# Fitting a helical minibinder to a DUF3224 protein

A tyrosine sits on a loop of the target, beside a valine and near a patch of other aromatic side chains. The target is a DUF3224 domain-containing protein from Candidatus Ornithospirochaeta, possibly one domain of it, and the binder has 85 residues. All structures here are computer models, and all binding effects are predicted from them rather than measured.

Target sequence: MINSHVRADITTFYGDFPAGFDFTISDDGKIEGVYSFIGYEGSFYGSMTGEETFSVGGVVDSYVGSIEFSISGSYDGKIITGEGITANKGHFTVRGVPVGEL

Starting binder: SNKKERIEELADRLFKVREEYEKNGKMDVEEVEEIIEELMDLVDDDDELLRNALREAKKLLKEGGKYNLKVIFILFQVLDILKNQ

At the start, the binder's helix 1 meets target F13, Y14, D16 and F17, while helix 3 lies against target Y63 and V64. Helix 4 spans both areas, with binder F73 among target Y14, F17, F37 and I38. Changes always refer to the binder.

## 1. L50W + E56W + F76L + Q77M

For this variant, predicted affinity falls sharply relative to the running best, the starting design. No reliable bound arrangement emerges. Helix 3 takes on bulky rings near target Y63 and V64, while helix 4 gives up an aromatic contact with target Y14 and the amide that bonds to target S62. Any of these could contribute.

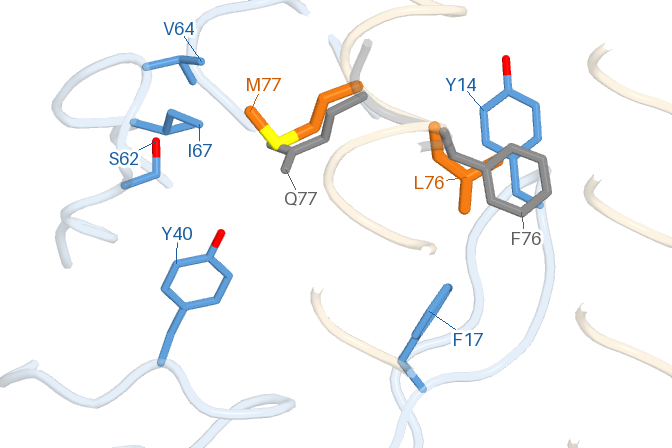
Q77M and F76L near target Y14, S62 and V64, with old side chains gray, new ones orange and target residues blue. Throughout, dashed lines are the polar contacts of just the one model drawn; the discussion ignores those that don't recur across predictions.

## 2. F15V + L49I + L69D + D80T

I'd call this set a heavy loser for predicted binding. On helix 1, V15 only grazes target Y14, where phenylalanine covered F13 and Y14. On helix 4, D69 keeps target I38 but loses F17 and P18. Burying a carboxylate there is plausibly costly, though no change is isolated.

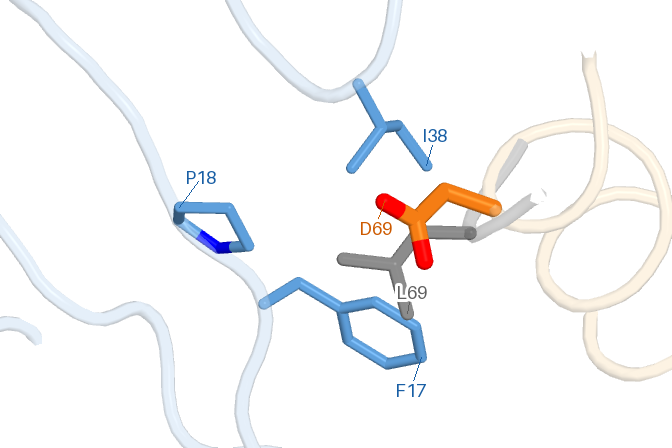
L69D beside target F17, P18 and I38.

## 3. Q77K

According to the prediction, Q77K binds far worse than the running best. The helix 4 glutamine hydrogen-bonds to target S62 and rests against V64, whereas the lysine variant cannot be placed with confidence. A charge may suit this partly greasy spot less well than a neutral amide.

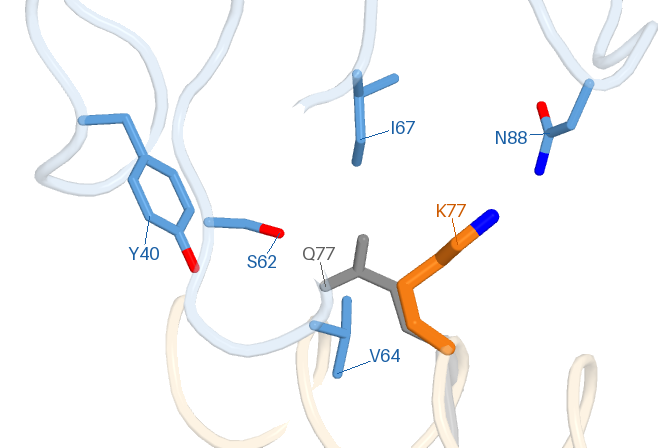
Q77K with target Y40, S62 and V64.

## 4. E56W

With E56W, computed affinity falls. Both side chains lie against target Y63 from helix 3. Elsewhere, binder D80 gains a hydrogen bond to target Y14 and binder K70 reaches Y63, but binder L69 leaves target F17. The large ring may shift the binder unhelpfully.

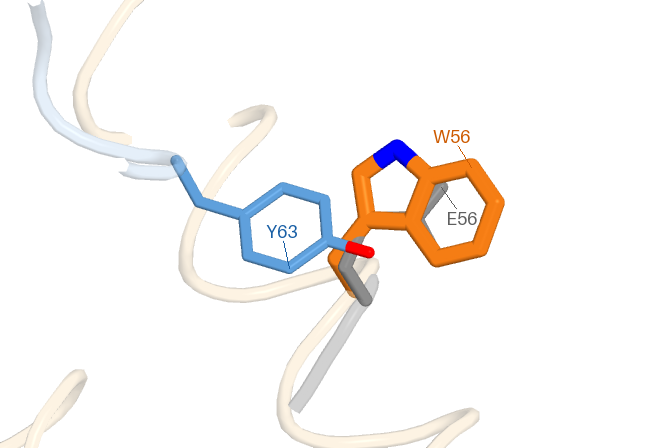
E56W beside target Y63.

## 5. L49I + L60I + K70F + D80K

This combination is a loser for modelled binding, by a wide margin. It alters helix 3 leucines near target V64 and Y63, puts a rigid ring by target Y40 and reverses a charge near target Y14. The model finds no dependable docking, so contacts cannot identify the cause.

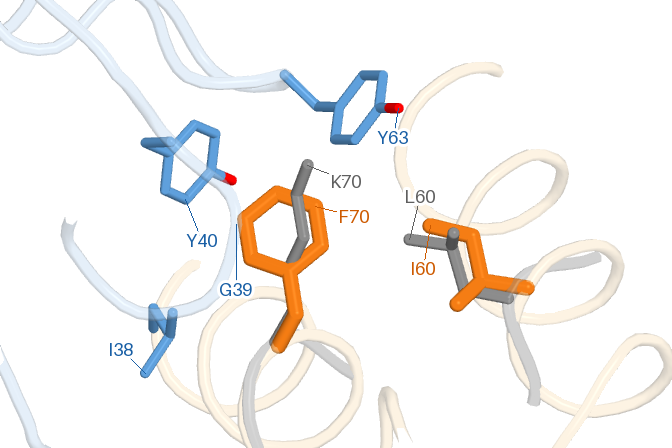
K70F and L60I near target I38, Y40 and Y63, with the variant laid onto the earlier design's pose.

## 6. I72L

The I72L variant is predicted to bind about as well as the running best. Neither isomer touches the target consistently from this helix 4 position, which may explain the tolerance. I72 stays.

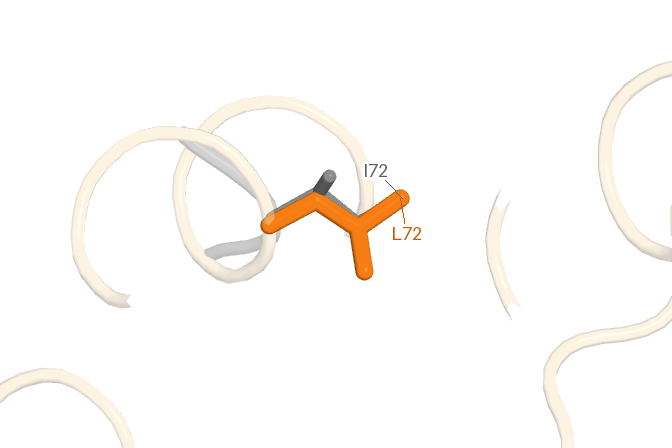
I72L, with no target residue close enough to draw.

## 7. K70A

For K70A, expected affinity drops. The helix 4 lysine lies along target Y40, while alanine only brushes I38. Binder L60 now meets target Y63, but the net loss suggests that the lysine's hydrocarbon stem provides useful cover.

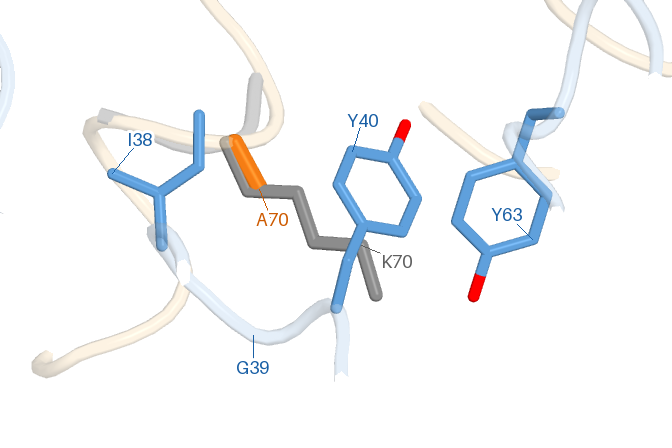
K70A near target I38 and Y40.

## 8. R18Y

I'd count R18Y a big loser for predicted binding. On helix 1, the arginine hydrogen-bonds to the backbone of target D16 and leans on F17. With tyrosine in this background, the complex has no trustworthy geometry, leaving the reason uncertain.

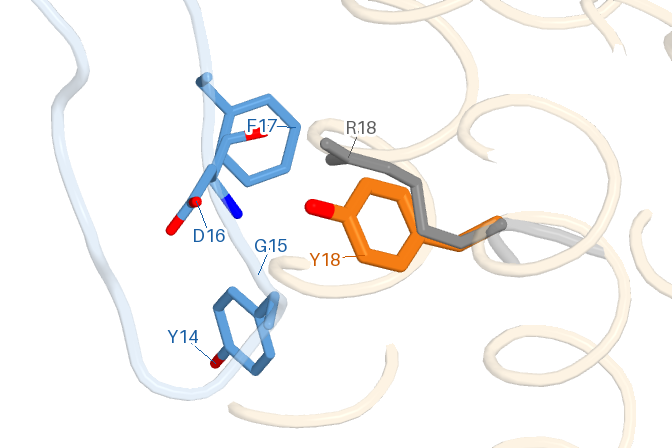
R18Y near target D16 and F17, with the variant laid onto the earlier design's pose.

## 9. E56Q

By the prediction, E56Q binds essentially no differently from the running best. Glutamine keeps glutamate's shape and its contact with target Y63, so the negative charge seems dispensable. The starting design still stands.

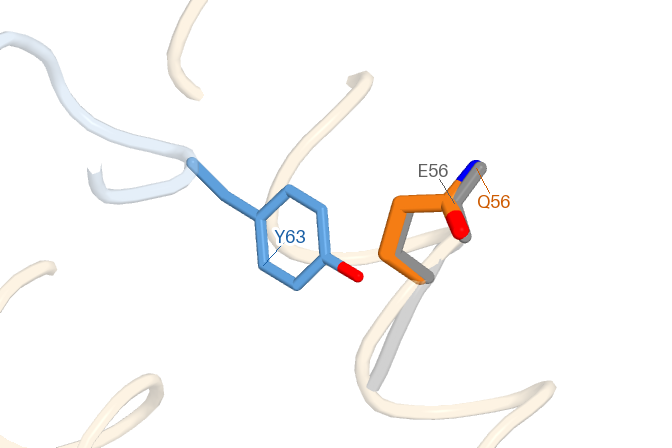
E56Q beside target Y63.

## 10. K70L

For K70L, predicted affinity rises sharply. Leucine keeps target Y40 and adds I38. Around it, binder L50 settles against target V64, L60 against Y63 and F73 against Y40. An uncharged, branched side chain probably fills this hydrophobic spot better than lysine or the small alanine. This variant becomes the running best.

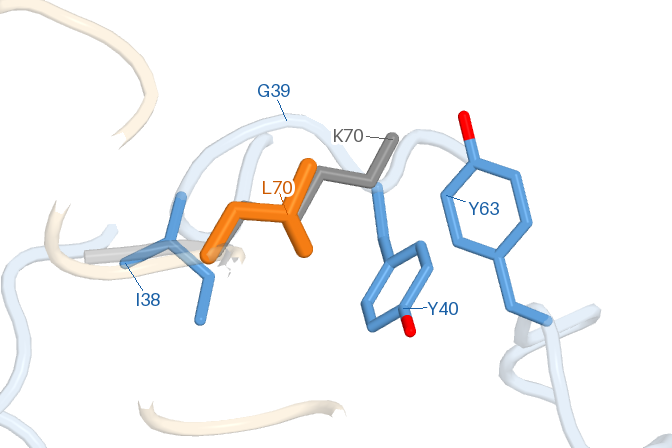
K70L among target I38, Y40 and Y63.

## 11. A53I

A53I is a heavy loser for computed binding. Alanine on helix 3 sits against target Y63, and isoleucine also reaches V64. However, binder L49 and L50 both lose V64, and binder R18 loses target F17. The extra bulk seems to prop the surfaces apart.

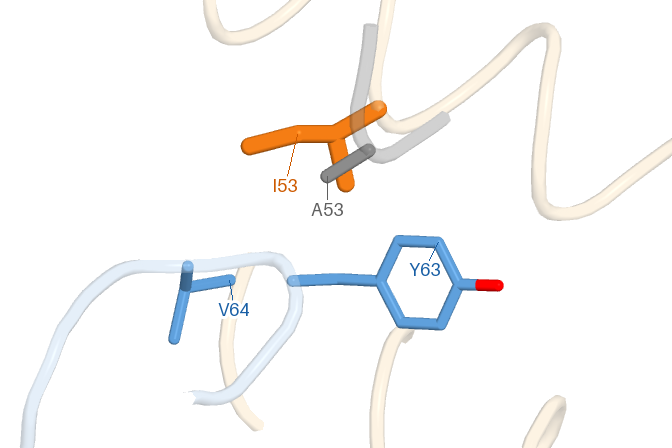
A53I against target Y63 and V64.

## 12. F15I + A53E + L60I + Q77Y

The model has this variant binding far worse than the running best, with no convincing placement. It puts a charge against target Y63 and replaces binder Q77, which by now hydrogen-bonds to target Y40 as well as S62. Positions 53 and 77 have each proved sensitive alone, but the blame here cannot be divided.

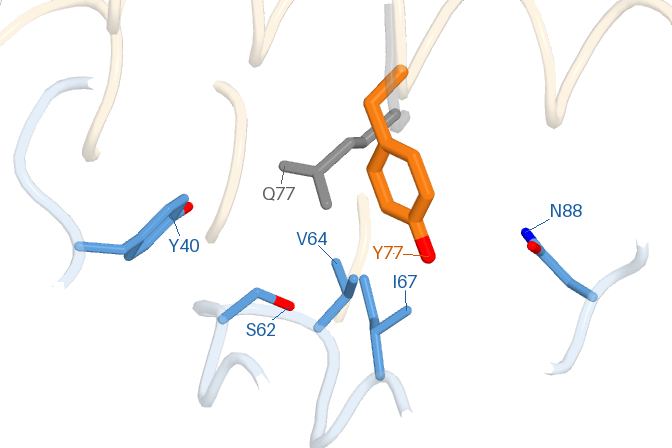
Q77Y with target Y40, S62 and V64.

## 13. L49I

With L49I, modelled affinity stays about level. Either isomer covers target V64 from helix 3, so greasy character may matter more than exact shape. L49 is retained.

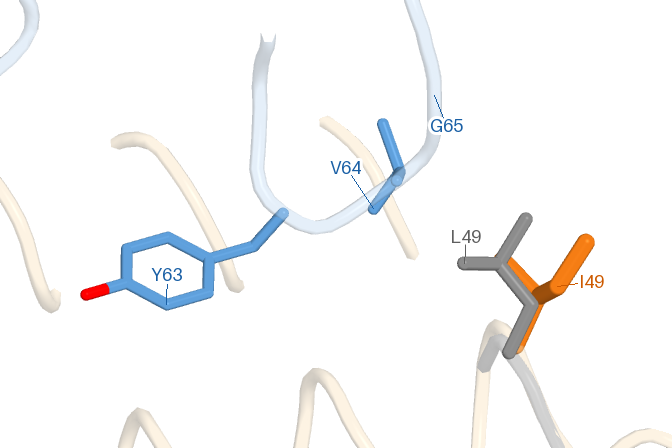
L49I near target Y63 and V64.

## 14. L50F + E56Q + L60V + F76M

I'd call this group a major loser for predicted binding. M76 spreads across target T12, Y14 and F17, where phenylalanine met only Y14, and F50 keeps target V64. But the shorter V60 leaves target Y63, binder L70 loses target I38, and binder Q77 loses its bond to target Y40. These losses may outweigh the new contacts.

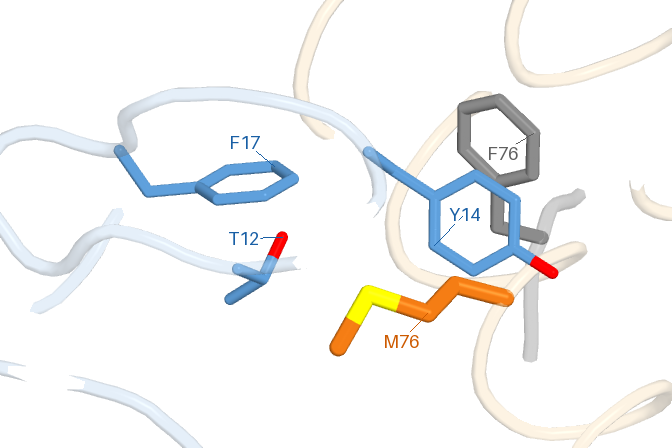
F76M with target T12, Y14 and F17.

## 15. L70I

According to the prediction, L70I binds worse than the running best. Isoleucine keeps target I38 and Y40 and even adds G39 and Y63, so the contacts don't explain the decline. Branching next to the backbone may fit this helical position less comfortably.

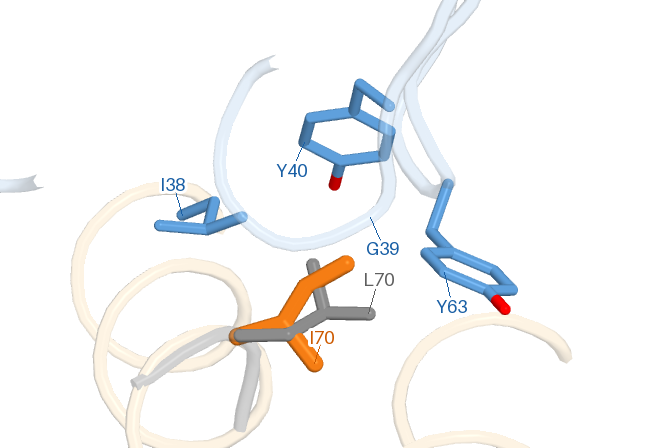
L70I among target I38, G39, Y40 and Y63.

## 16. E22S

For E22S, computed affinity holds roughly steady. The helix 1 glutamate only skims target D16, and serine makes no lasting contact. Binder R18 slips off target G15 and F17 without evident cost. E22 stays.

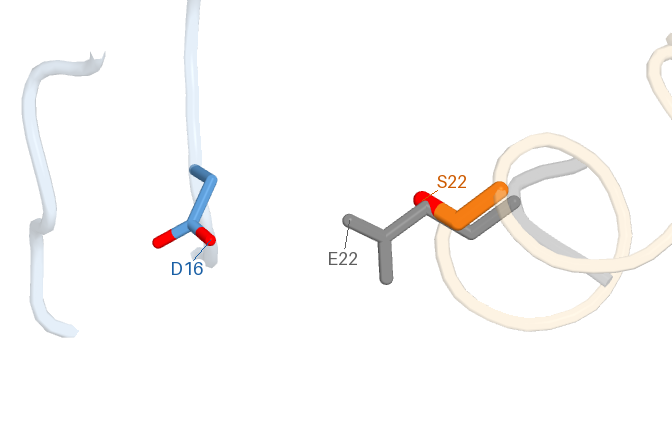
E22S near target D16.

## 17. I81L

I'd rate I81L neutral for predicted binding. Both side chains offer similar hydrophobic bulk to target V64 from helix 4. The K70L design remains the running best.

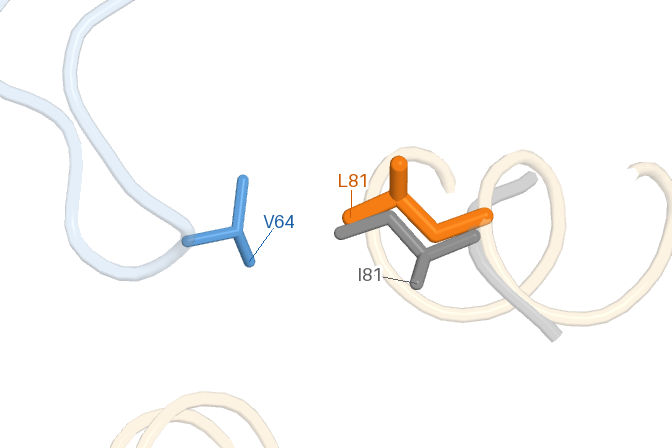
I81L beside target V64.

## 18. R18Y + E56K + L69Y + I74T

This variant is predicted to bind better than the running best. Y18 preserves arginine's contacts with target G15 and F17 and its hydrogen bond to the D16 backbone. Y69 adds target I38 to F17 and P18, plausibly because a broad ring suits that patch. K56 stays on target Y63, while the smaller T74 only grazes Y40 and Y63. Binder L70 gains Y63, though binder F15 loses target F13 and Y14, and binder F73 loses target Y40.

R18Y fared badly alone in the starting design, so its effect appears to depend on its surroundings. No single change earns the credit, and all are carried forward.

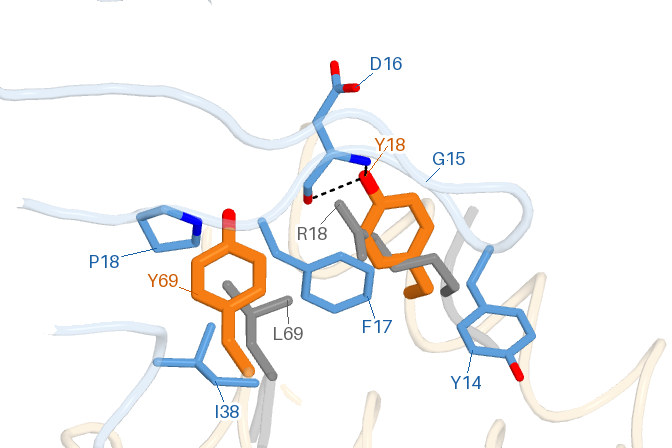
R18Y and L69Y around target G15, D16, F17, P18 and I38.

## 19. Y67H

For Y67H, expected affinity stays about level. This binder loop position has no persistent target contact with either ring, and Y67 is kept.

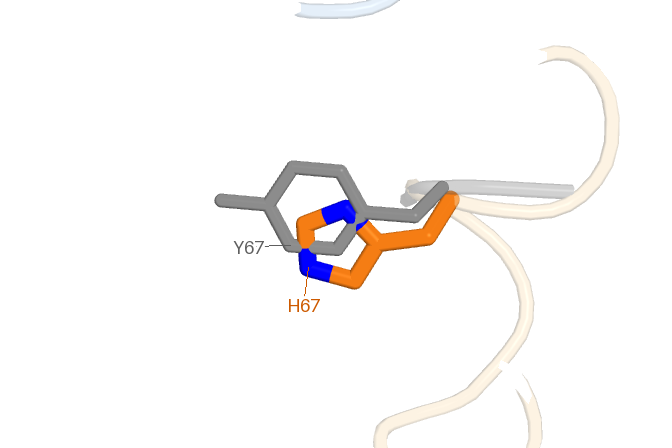
Y67H, with no target residue close enough to draw.

## What the target wants

The best design overall is variant 18, carrying R18Y + E56K + L69Y + K70L + I74T. Its modelled interface is confident, and its predicted binding is far better than the starting design's.

Final binder: SNKKERIEELADRLFKVYEEYEKNGKMDVEEVEEIIEELMDLVDDDDELLRNALRKAKKLLKEGGKYNYLVIFTLFQVLDILKNQ

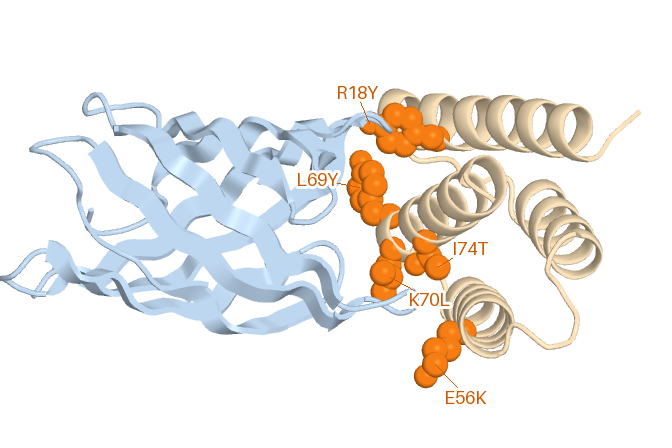
The whole final complex, with the target pale blue, the binder pale orange and side chains that differ from the start as orange spheres.

The predictions favor a mostly hydrophobic face centred on helix 4. Binder F73 sits among target Y14, F17, F37 and I38, flanked by Y69, I72 and F76, though it is never varied itself. The clearest preference is for leucine at binder position 70, against target I38, Y40 and Y63, over lysine, alanine or isoleucine.

Target V64 is covered by aliphatic side chains at binder positions 49, 50 and 81, and either leucine or isoleucine serves at 49 and 81. Target Y63 is best met with a small residue at 53, alongside L60 and a flexible polar residue at 56. Glutamine is favored at 77, although the final model retains only its contact with V64. Position 18 reaches the target's D16 backbone with arginine or, in the final combination, tyrosine.

The predictions argue against isoleucine at 53, tryptophan at 56, lysine at 77 and, less certainly, aspartate at 69. Additional contacts are a poor guide by themselves, since a side chain can gain them while its neighbours lose theirs.